A tyrosine near the C-terminus of the bacterial protein YunG lay at the heart of the site, where heavy and light loops of an antibody Fv met on a largely helical surface. All structures were computed, and each effect rests on a model's assessment of the predicted interface, not on measurement.

The target sequence was: MISSSEENIKEFQNILYKCWSINSSSKWTSNNPANGQCGVTSLVVNDFFGGDILKTKTLEGWHYYNRIEDNRFDFTDSQFLEKPMYLDILSNREEAFSDTNTEQYEYLRSRIKEYYSNM

The starting Fv was: VH: QVQLVQSGAEVKKPGASVKVSCKASGYDVTDYFMNWMRQAPGQGLEWMGWIDFANGKTTYADKFQGRVTFTLDTSISTAYMELSRLRSDDTAVYYCARARKLLLIPGLRFEIWGQGTLVTVSS VL: DVVMTQSPLSLPVTLGQPASISCRSSQSLVNILDLNLLHWYLQKPGQSPQLLIYLASKRASGVPDRFSGSGSGTDFTLKISRVEAEDVGVYYCMQSLQGSATFGQGTKLEIK

The predicted pose of the binder on its target:
Amino acid sequence: MISSSEENIKEFQNILYKCWSINSSSKWTSNNPANGQCGVTSLVVNDFFGGDILKTKTLEGWHYYNRIEDNRFDFTDSQFLEKPMYLDILSNREEAFSDTNTEQYEYLRSRIKEYYSNM
Amino acid sequence: QVQLVQSGAEVKKPGASVKVSCKASGYDVTDYFMNWMRQAPGQGLEWMGWIDFANGKTTYADKFQGRVTFTLDTSISTAYMELSRLRSDDTAVYYCARARKLLLIPGLRFEIWGQGTLVTVSS
Amino acid sequence: DVVMTQSPLSLPVTLGQPASISCRSSQSLVNILDLNLLHWYLQKPGQSPQLLIYLASKRASGVPDRFSGSGSGTDFTLKISRVEAEDVGVYYCMQSLQGSATFGQGTKLEIK
């Protein structure tokens, strides 16, 4: 598992911006690349950093994010004009997958793999 | 051009120390680890560890922990490897090589190597 | 500690013929992105090592396409489709899992 140091979190955030596309969320736009990415991103963050998947309720439904080494991280918070009220409700991979699908999840993972393979 | 240029050959007696330099040019050294390897005559390659040019952090292979020290002079883009309490079986060619820092997936691959420095330890 | 084992240790080959070198790891070299952290180097006589293959199968810049790498997990192979005189030297596999490195013992390729 990768540590949640400030450097690692910042680097992973930058990679996510480069890798998100319409193929990881149907709501993606160039002006809001994080839009609709919370389920898929929470799963991929969990793959790399471990920890817990958390959820909170928004007007548009459940929002998924992560707890790593006892700290909250919401890698898709840029999709919101105002940050949600974080309830930090414990979730799991099965619930986060209900917000995405295998094709979108595998796509995001493959884009990250390509990023590192081509460095 | 990207280059790693090492200091010249050394002859040392057992119990002494040696300090080999590796001067980097042609790239931003802060994006790379500087790695050290050695190769005894007729033997294979052995990894000794690395130093991060950006912050001076080091990792040493277990075999060398306690005898090797990596340092930097960032003003001249130069890394140093110092090996203490030399023995005759420390006779080897010592190489520096750079590896790109991949913070999330640290995979060391040595794309560019120095020319090597022969260190001979004999009584 | 990861142990890397190469075979054969000595490989005499006739010019123009294929060559194959095996590298085996004591543990899987696959990371969380399904990348194999296994690399191949050639050390020509009197020279520093040079990178040939990285991530098990990708050729480094300037490496001829007669060199290929394959394998996954614990078993890896370097192949040369047609050996040339300039291919003489010692071939090393290297694992780089977890930010450290271990080389195989080396395979000395010679023209017979």

Numbering runs sequentially along each chain. In the starting design, the first baseline, heavy CDR3 and light CDR1 flanked that tyrosine, target Tyr116, while light CDR2 rested on target Ser117.

The first round swapped heavy leucine 104 to methionine, heavy arginine 109 to isoleucine and light isoleucine 32 to tryptophan, which our calculations indicated disfavored complex formation. Heavy Leu104 had nestled among target Ile2, Asn8, Glu11, Phe12 and Tyr116, heavy Arg109 had hydrogen-bonded to the target Met119 backbone, and light Ile32 had leaned on target Phe48. The variant could not be placed reliably, leaving crowding and a lost hydrogen bond as possible causes.

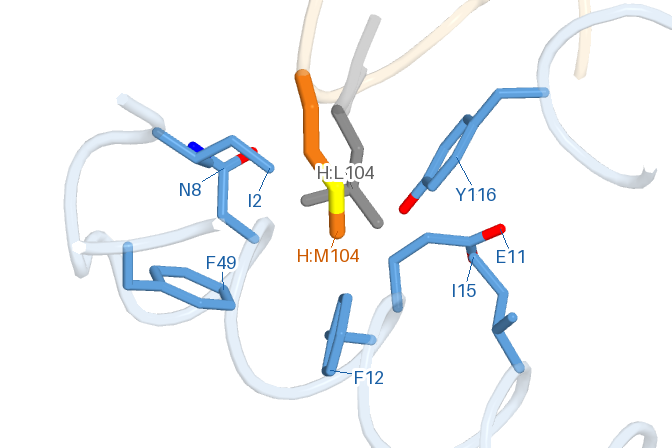
Heavy leucine 104 to methionine near target Ile2, Phe12 and Tyr116, with the old side chain gray, the new one orange and target residues blue. Only one of the repeated predictions is pictured each time, with dashes for its possible hydrogen bonds; a bond that most other predictions lack is treated as absent in the text.

The second round changed light leucine 33 to isoleucine, light aspartate 34 to tryptophan and light leucine 35 to histidine, and modeling suggested looser binding than the baseline. All three original residues had met target Lys113, light Asp34 through its backbone, and light Leu33 had also reached target Phe48, Ile112 and Tyr116. No dependable pose emerged, but reshaping this stretch may have spoiled a close nonpolar fit.

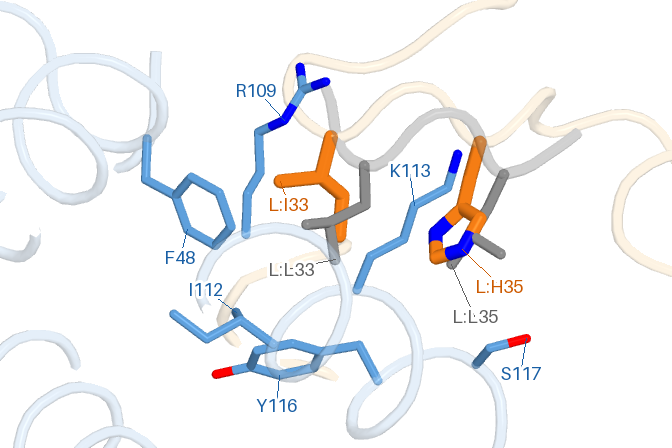
Light leucine 33 to isoleucine and leucine 35 to histidine beside target Phe48, Lys113 and Tyr116.

With heavy isoleucine 105 to glycine, light asparagine 36 to aspartate and light serine 100 to arginine, the Fv was predicted to bind more loosely. Of the original residues, only heavy Ile105 had steadily touched the target, at Tyr116. Glycine would remove that packing and make the loop more flexible, although the new geometry was uncertain and the light swaps may have contributed.

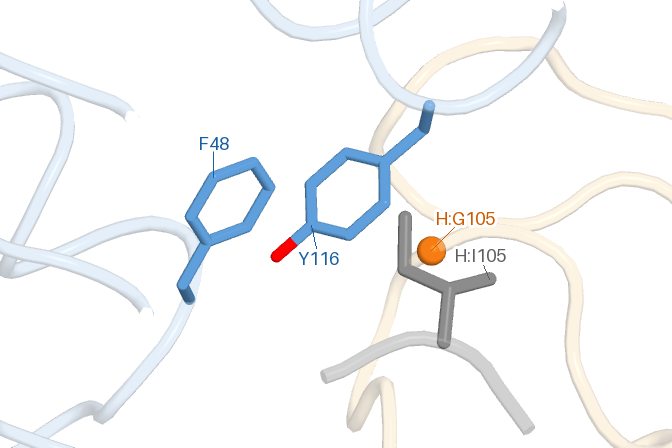
Heavy isoleucine 105 to glycine beside target Phe48 and Tyr116.

The fourth round combined heavy leucine 102 to asparagine, light leucine 33 to isoleucine and light leucine 35 to aspartate, and was calculated to disfavor association. Heavy Leu102 had covered target Met119, while the light leucines had lain along the helix bearing target Lys113. Aspartate might in principle pair with that lysine, but no convincing arrangement appeared, perhaps because too much nonpolar surface was lost.

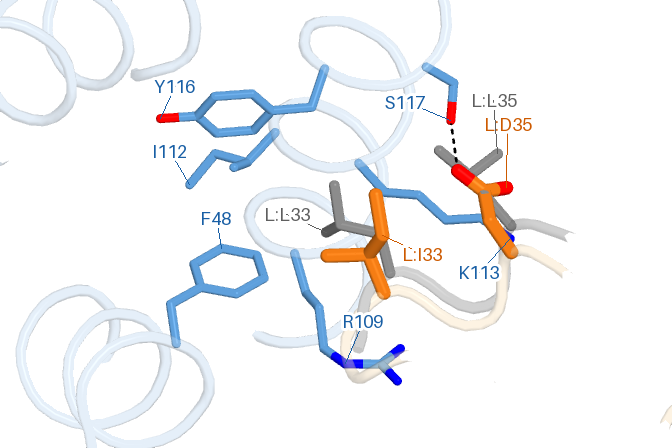
Light leucine 33 to isoleucine and leucine 35 to aspartate near target Ile112, Lys113 and Tyr116.

Swapping light lysine 58 to threonine alone loosened modeled binding relative to the baseline. The CDR2 lysine had rested against target Ser117, whereas the threonine variant had no well-defined placement. That modest contact did not readily explain the result.

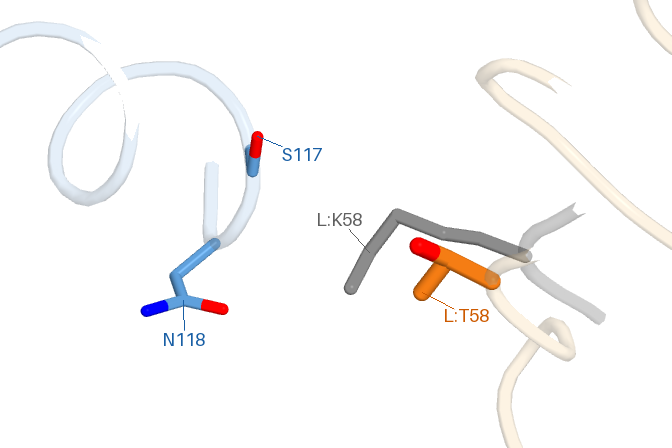
Light lysine 58 to threonine near target Ser117 and Asn118.

For light isoleucine 32 to threonine, the prediction was weaker binding. Isoleucine had packed against target Phe48 while its backbone hydrogen-bonded to target Arg109. Threonine keeps the branched shape but is smaller and more polar, so it probably suited the aromatic ring less well, though its own contacts were unresolved.

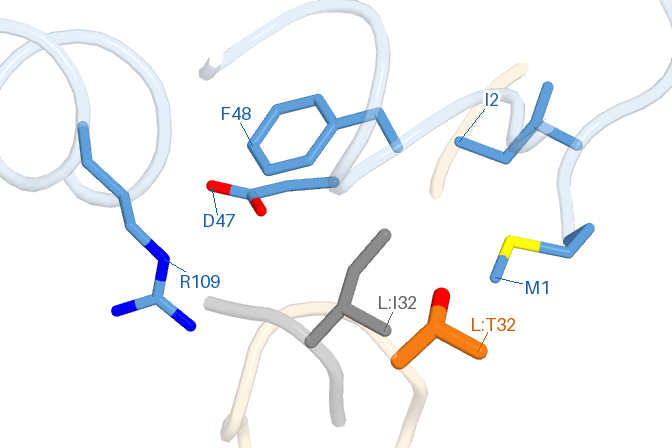
Light isoleucine 32 to threonine near target Asp47, Phe48 and Arg109.

The seventh round introduced heavy leucine 104 to valine, heavy glycine 107 to threonine and light tyrosine 54 to lysine, which our calculations indicated favored complex formation. Heavy Val104 kept the leucine's neighbors except target Tyr116, and both its backbone and that of heavy Leu103 now hydrogen-bonded to target Glu11. Heavy Thr107 made no steady contact, and light Lys54, a framework residue, grazed target Ser117 through Met119 where tyrosine had grazed Ser117.

Elsewhere, heavy Arg100 reached target Met119 and heavy Ile105 reached target Phe48, while light Asp34 lost its bond to target Lys113 and light Lys58 its packing against target Ser117. The heavy loop appeared to have settled differently, and all three swaps entered the baseline.

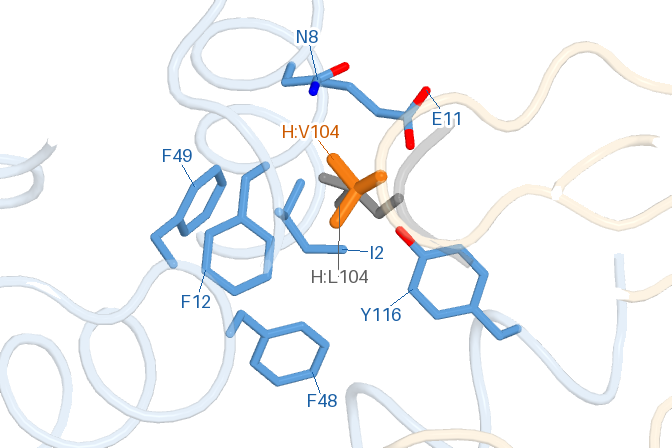
Heavy leucine 104 to valine among target Ile2, Asn8, Glu11 and Phe12.

Changing heavy leucine 103 to phenylalanine, heavy valine 104 to aspartate and heavy arginine 109 to serine greatly loosened modeled binding versus this baseline. The leucine and valine had held target Glu11 through their backbones, and the arginine had bonded to the backbone of target Tyr116 and Met119. No reliable complex was obtained. Aspartate would bring negative charge beside target Glu11 and Phe12, and serine probably lacked arginine's reach.

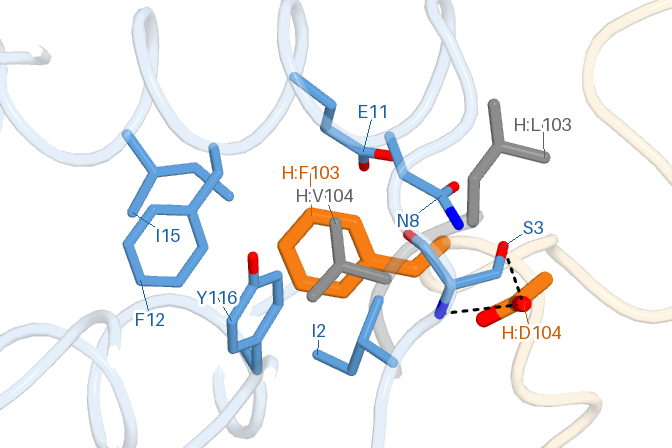
Heavy leucine 103 to phenylalanine and valine 104 to aspartate near target Asn8, Glu11 and Phe12.

With heavy arginine 100 to methionine, light leucine 33 to tyrosine and light lysine 54 to asparagine, much weaker binding was predicted. Heavy Arg100 and light Lys54 had bordered target Met119, and light Leu33 had fitted among target Phe48, Ile112, Lys113 and Tyr116. Tyrosine may have overfilled that space, or the lost positive charges may have mattered; without a trustworthy pose, these could not be distinguished.

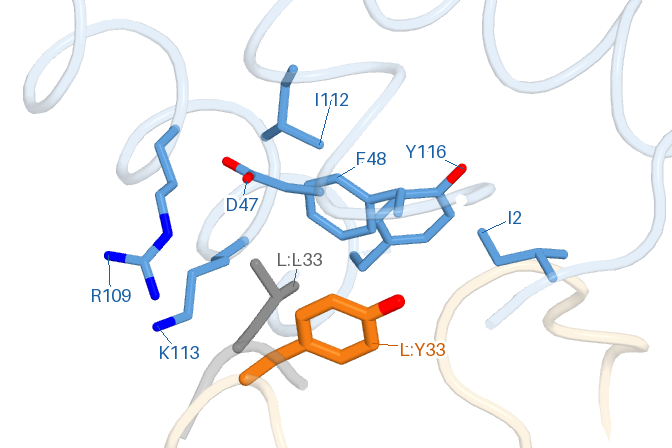
Light leucine 33 to tyrosine among target Phe48, Ile112, Lys113 and Tyr116.

The tenth round swapped heavy lysine 101 to arginine, which was calculated to favor association. Lysine had only brushed target Glu11, whereas arginine formed a salt bridge with target Glu7. Since the charge was unchanged, the benefit plausibly came from the reach and hydrogen-bonding geometry of the guanidinium group. The swap was carried forward, although light Ile32 lost its backbone bond to target Arg109.

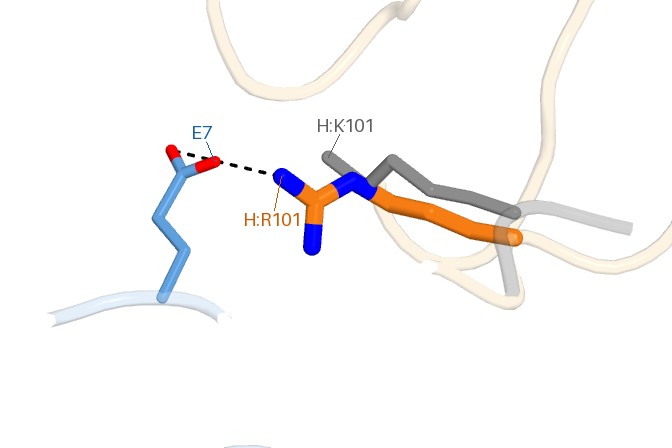
Heavy lysine 101 to arginine beside target Glu7.

Returning heavy arginine 101 to lysine while changing light lysine 54 to leucine loosened modeled binding sharply. The salt bridge to target Glu7 disappeared, as did a hydrogen bond that light Lys54 by then made to the target Ser117 backbone. Leucine, whose side chain cannot donate such a bond, merely skimmed that serine. New packing of heavy Val104 on target Phe48 and the restored light Ile32 backbone bond apparently did not compensate.

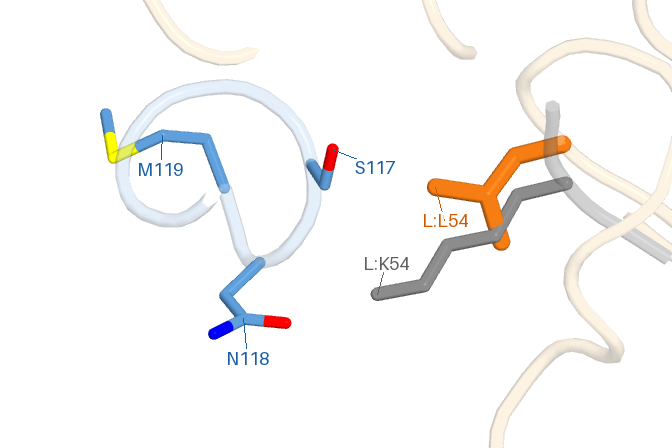
Light lysine 54 to leucine near target Ser117, Asn118 and Met119.

For heavy isoleucine 105 to methionine together with light lysine 58 to valine, the prediction was tighter binding. Methionine lay against target Phe48 and Tyr116 as isoleucine had, while valine gave up the lysine's hydrogen bond to target Asn118 and made no lasting contact. Heavy Val104 left target Phe12, but heavy Leu102 reached target Glu11, and target Tyr116 gained packing from heavy Thr107 and a bond from the heavy Pro106 backbone. Closer wrapping of the tyrosine may have accounted for the gain, and both swaps joined the baseline.

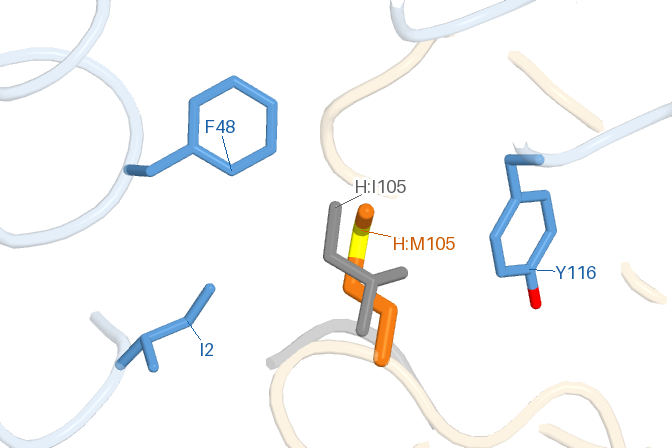
Heavy isoleucine 105 to methionine near target Ile2, Phe48 and Tyr116.

The thirteenth round paired heavy methionine 105 to isoleucine with light leucine 37 to alanine, which our calculations indicated disfavored complex formation. Isoleucine kept methionine's partners, but alanine lost the leucine's contact with target Tyr116. The recently gained contacts of heavy Leu102, Pro106 and Thr107 also vanished, while heavy Val104 regained target Phe12. Either swap could have contributed by leaving the tyrosine less enclosed.

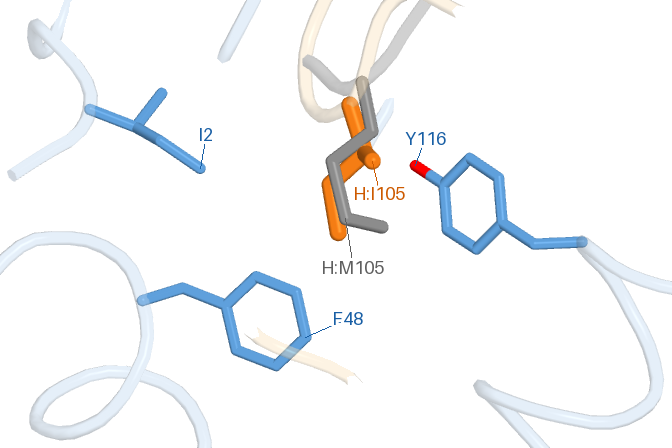
Heavy methionine 105 to isoleucine near target Ile2, Phe48 and Tyr116.

Swapping heavy valine 104 to serine, light lysine 54 to glutamine and light leucine 55 to histidine left modeled binding far looser than the baseline. The valine had sat against target Ile2 and Asn8, and the light residues had held target Ser117 by a hydrogen bond and by packing, respectively. The variant found no credible pose, possibly because both regions were disturbed at once.

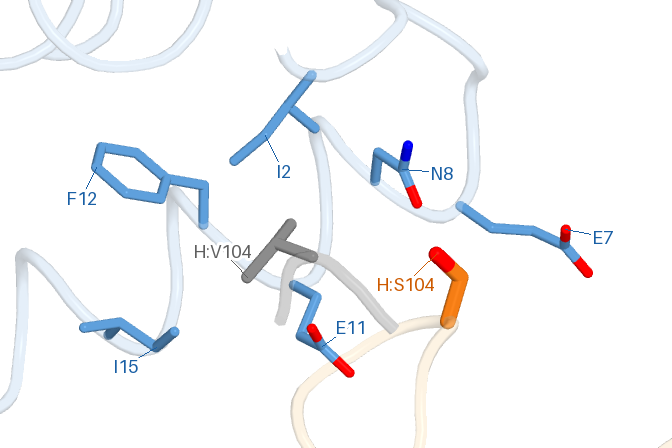
Heavy valine 104 to serine, laid onto the earlier design's pose, near target Ile2, Asn8 and Glu11.

With light lysine 54 to tyrosine alone, the Fv was predicted to bind much more loosely. Lysine had bonded to the target Ser117 backbone, and restoring the starting residue left the complex without a reliable geometry. This isolated the position's importance. A flexible, positively charged donor probably suits the exposed carbonyls at a helix end, consistent with the earlier variants bearing asparagine, leucine or glutamine here.

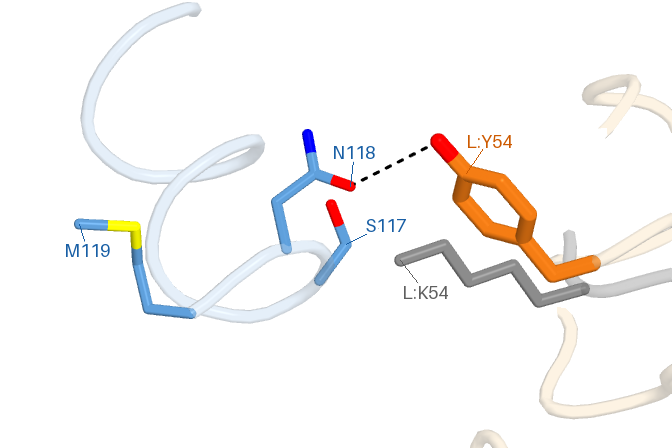
Light lysine 54 to tyrosine near target Ser117, Asn118 and Met119.

The sixteenth round returned light valine 58 to lysine, which was calculated to disfavor association. Valine had made no steady contact, and lysine only brushed target Ser117 and Asn118. Yet heavy Leu102 lost target Glu11 and heavy Pro106 and Thr107 lost target Tyr116, while heavy Val104 regained target Phe12. Valine thus seemed to help indirectly and was retained. Local contacts did not explain why it outperformed lysine here when the similarly shaped threonine had fallen short in the starting design.

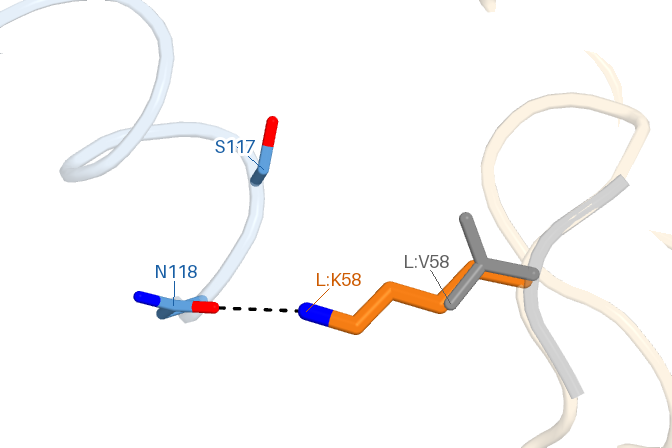
Light valine 58 to lysine near target Ser117 and Asn118.

The best design overall came from the twelfth round, with a confidently modeled interface and predicted binding far better than the start. It differed by heavy Arg101, Val104, Met105 and Thr107 and light Lys54 and Val58.

Its sequence was: VH: QVQLVQSGAEVKKPGASVKVSCKASGYDVTDYFMNWMRQAPGQGLEWMGWIDFANGKTTYADKFQGRVTFTLDTSISTAYMELSRLRSDDTAVYYCARARRLLVMPTLRFEIWGQGTLVTVSS VL: DVVMTQSPLSLPVTLGQPASISCRSSQSLVNILDLNLLHWYLQKPGQSPQLLIKLASVRASGVPDRFSGSGSGTDFTLKISRVEAEDVGVYYCMQSLQGSATFGQGTKLEIK

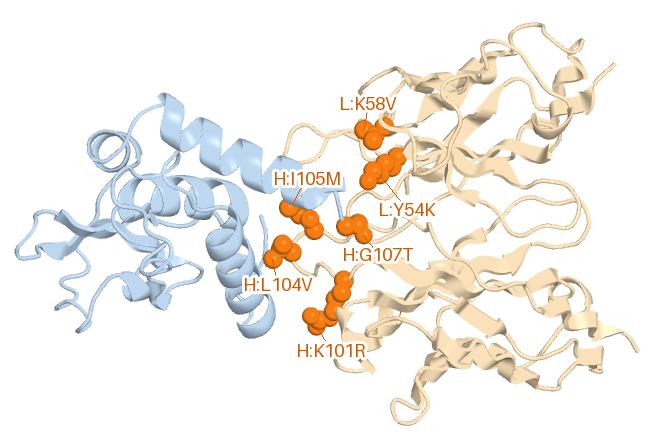
The whole final complex, with the target pale blue, the binder pale orange and side chains that differ from the start as orange spheres.

Taken together, the predictions favored aliphatic side chains around target Tyr116 and Phe48, supplied by heavy Leu102 and Met105 and light Ile32, Leu33, Leu35 and Leu37. They favored a compact nonpolar residue at heavy 104, against target Ile2 and Asn8, with the loop backbone free to bond to target Glu11. At the target's C-terminal end they favored long, positive donors to the backbone, most clearly light Lys54 and probably heavy Arg109. Single swaps also supported valine over lysine at light 58 and arginine over lysine at heavy 101, although in the final model the polar partners of target Glu7 were heavy Asn55 and Lys57.

The predictions disfavored replacing light Lys54 or placing threonine at light 32 or 58. Variants that put polar groups, much smaller residues or bulky aromatics into the aliphatic positions also fared worse, though that evidence came mostly from combined swaps.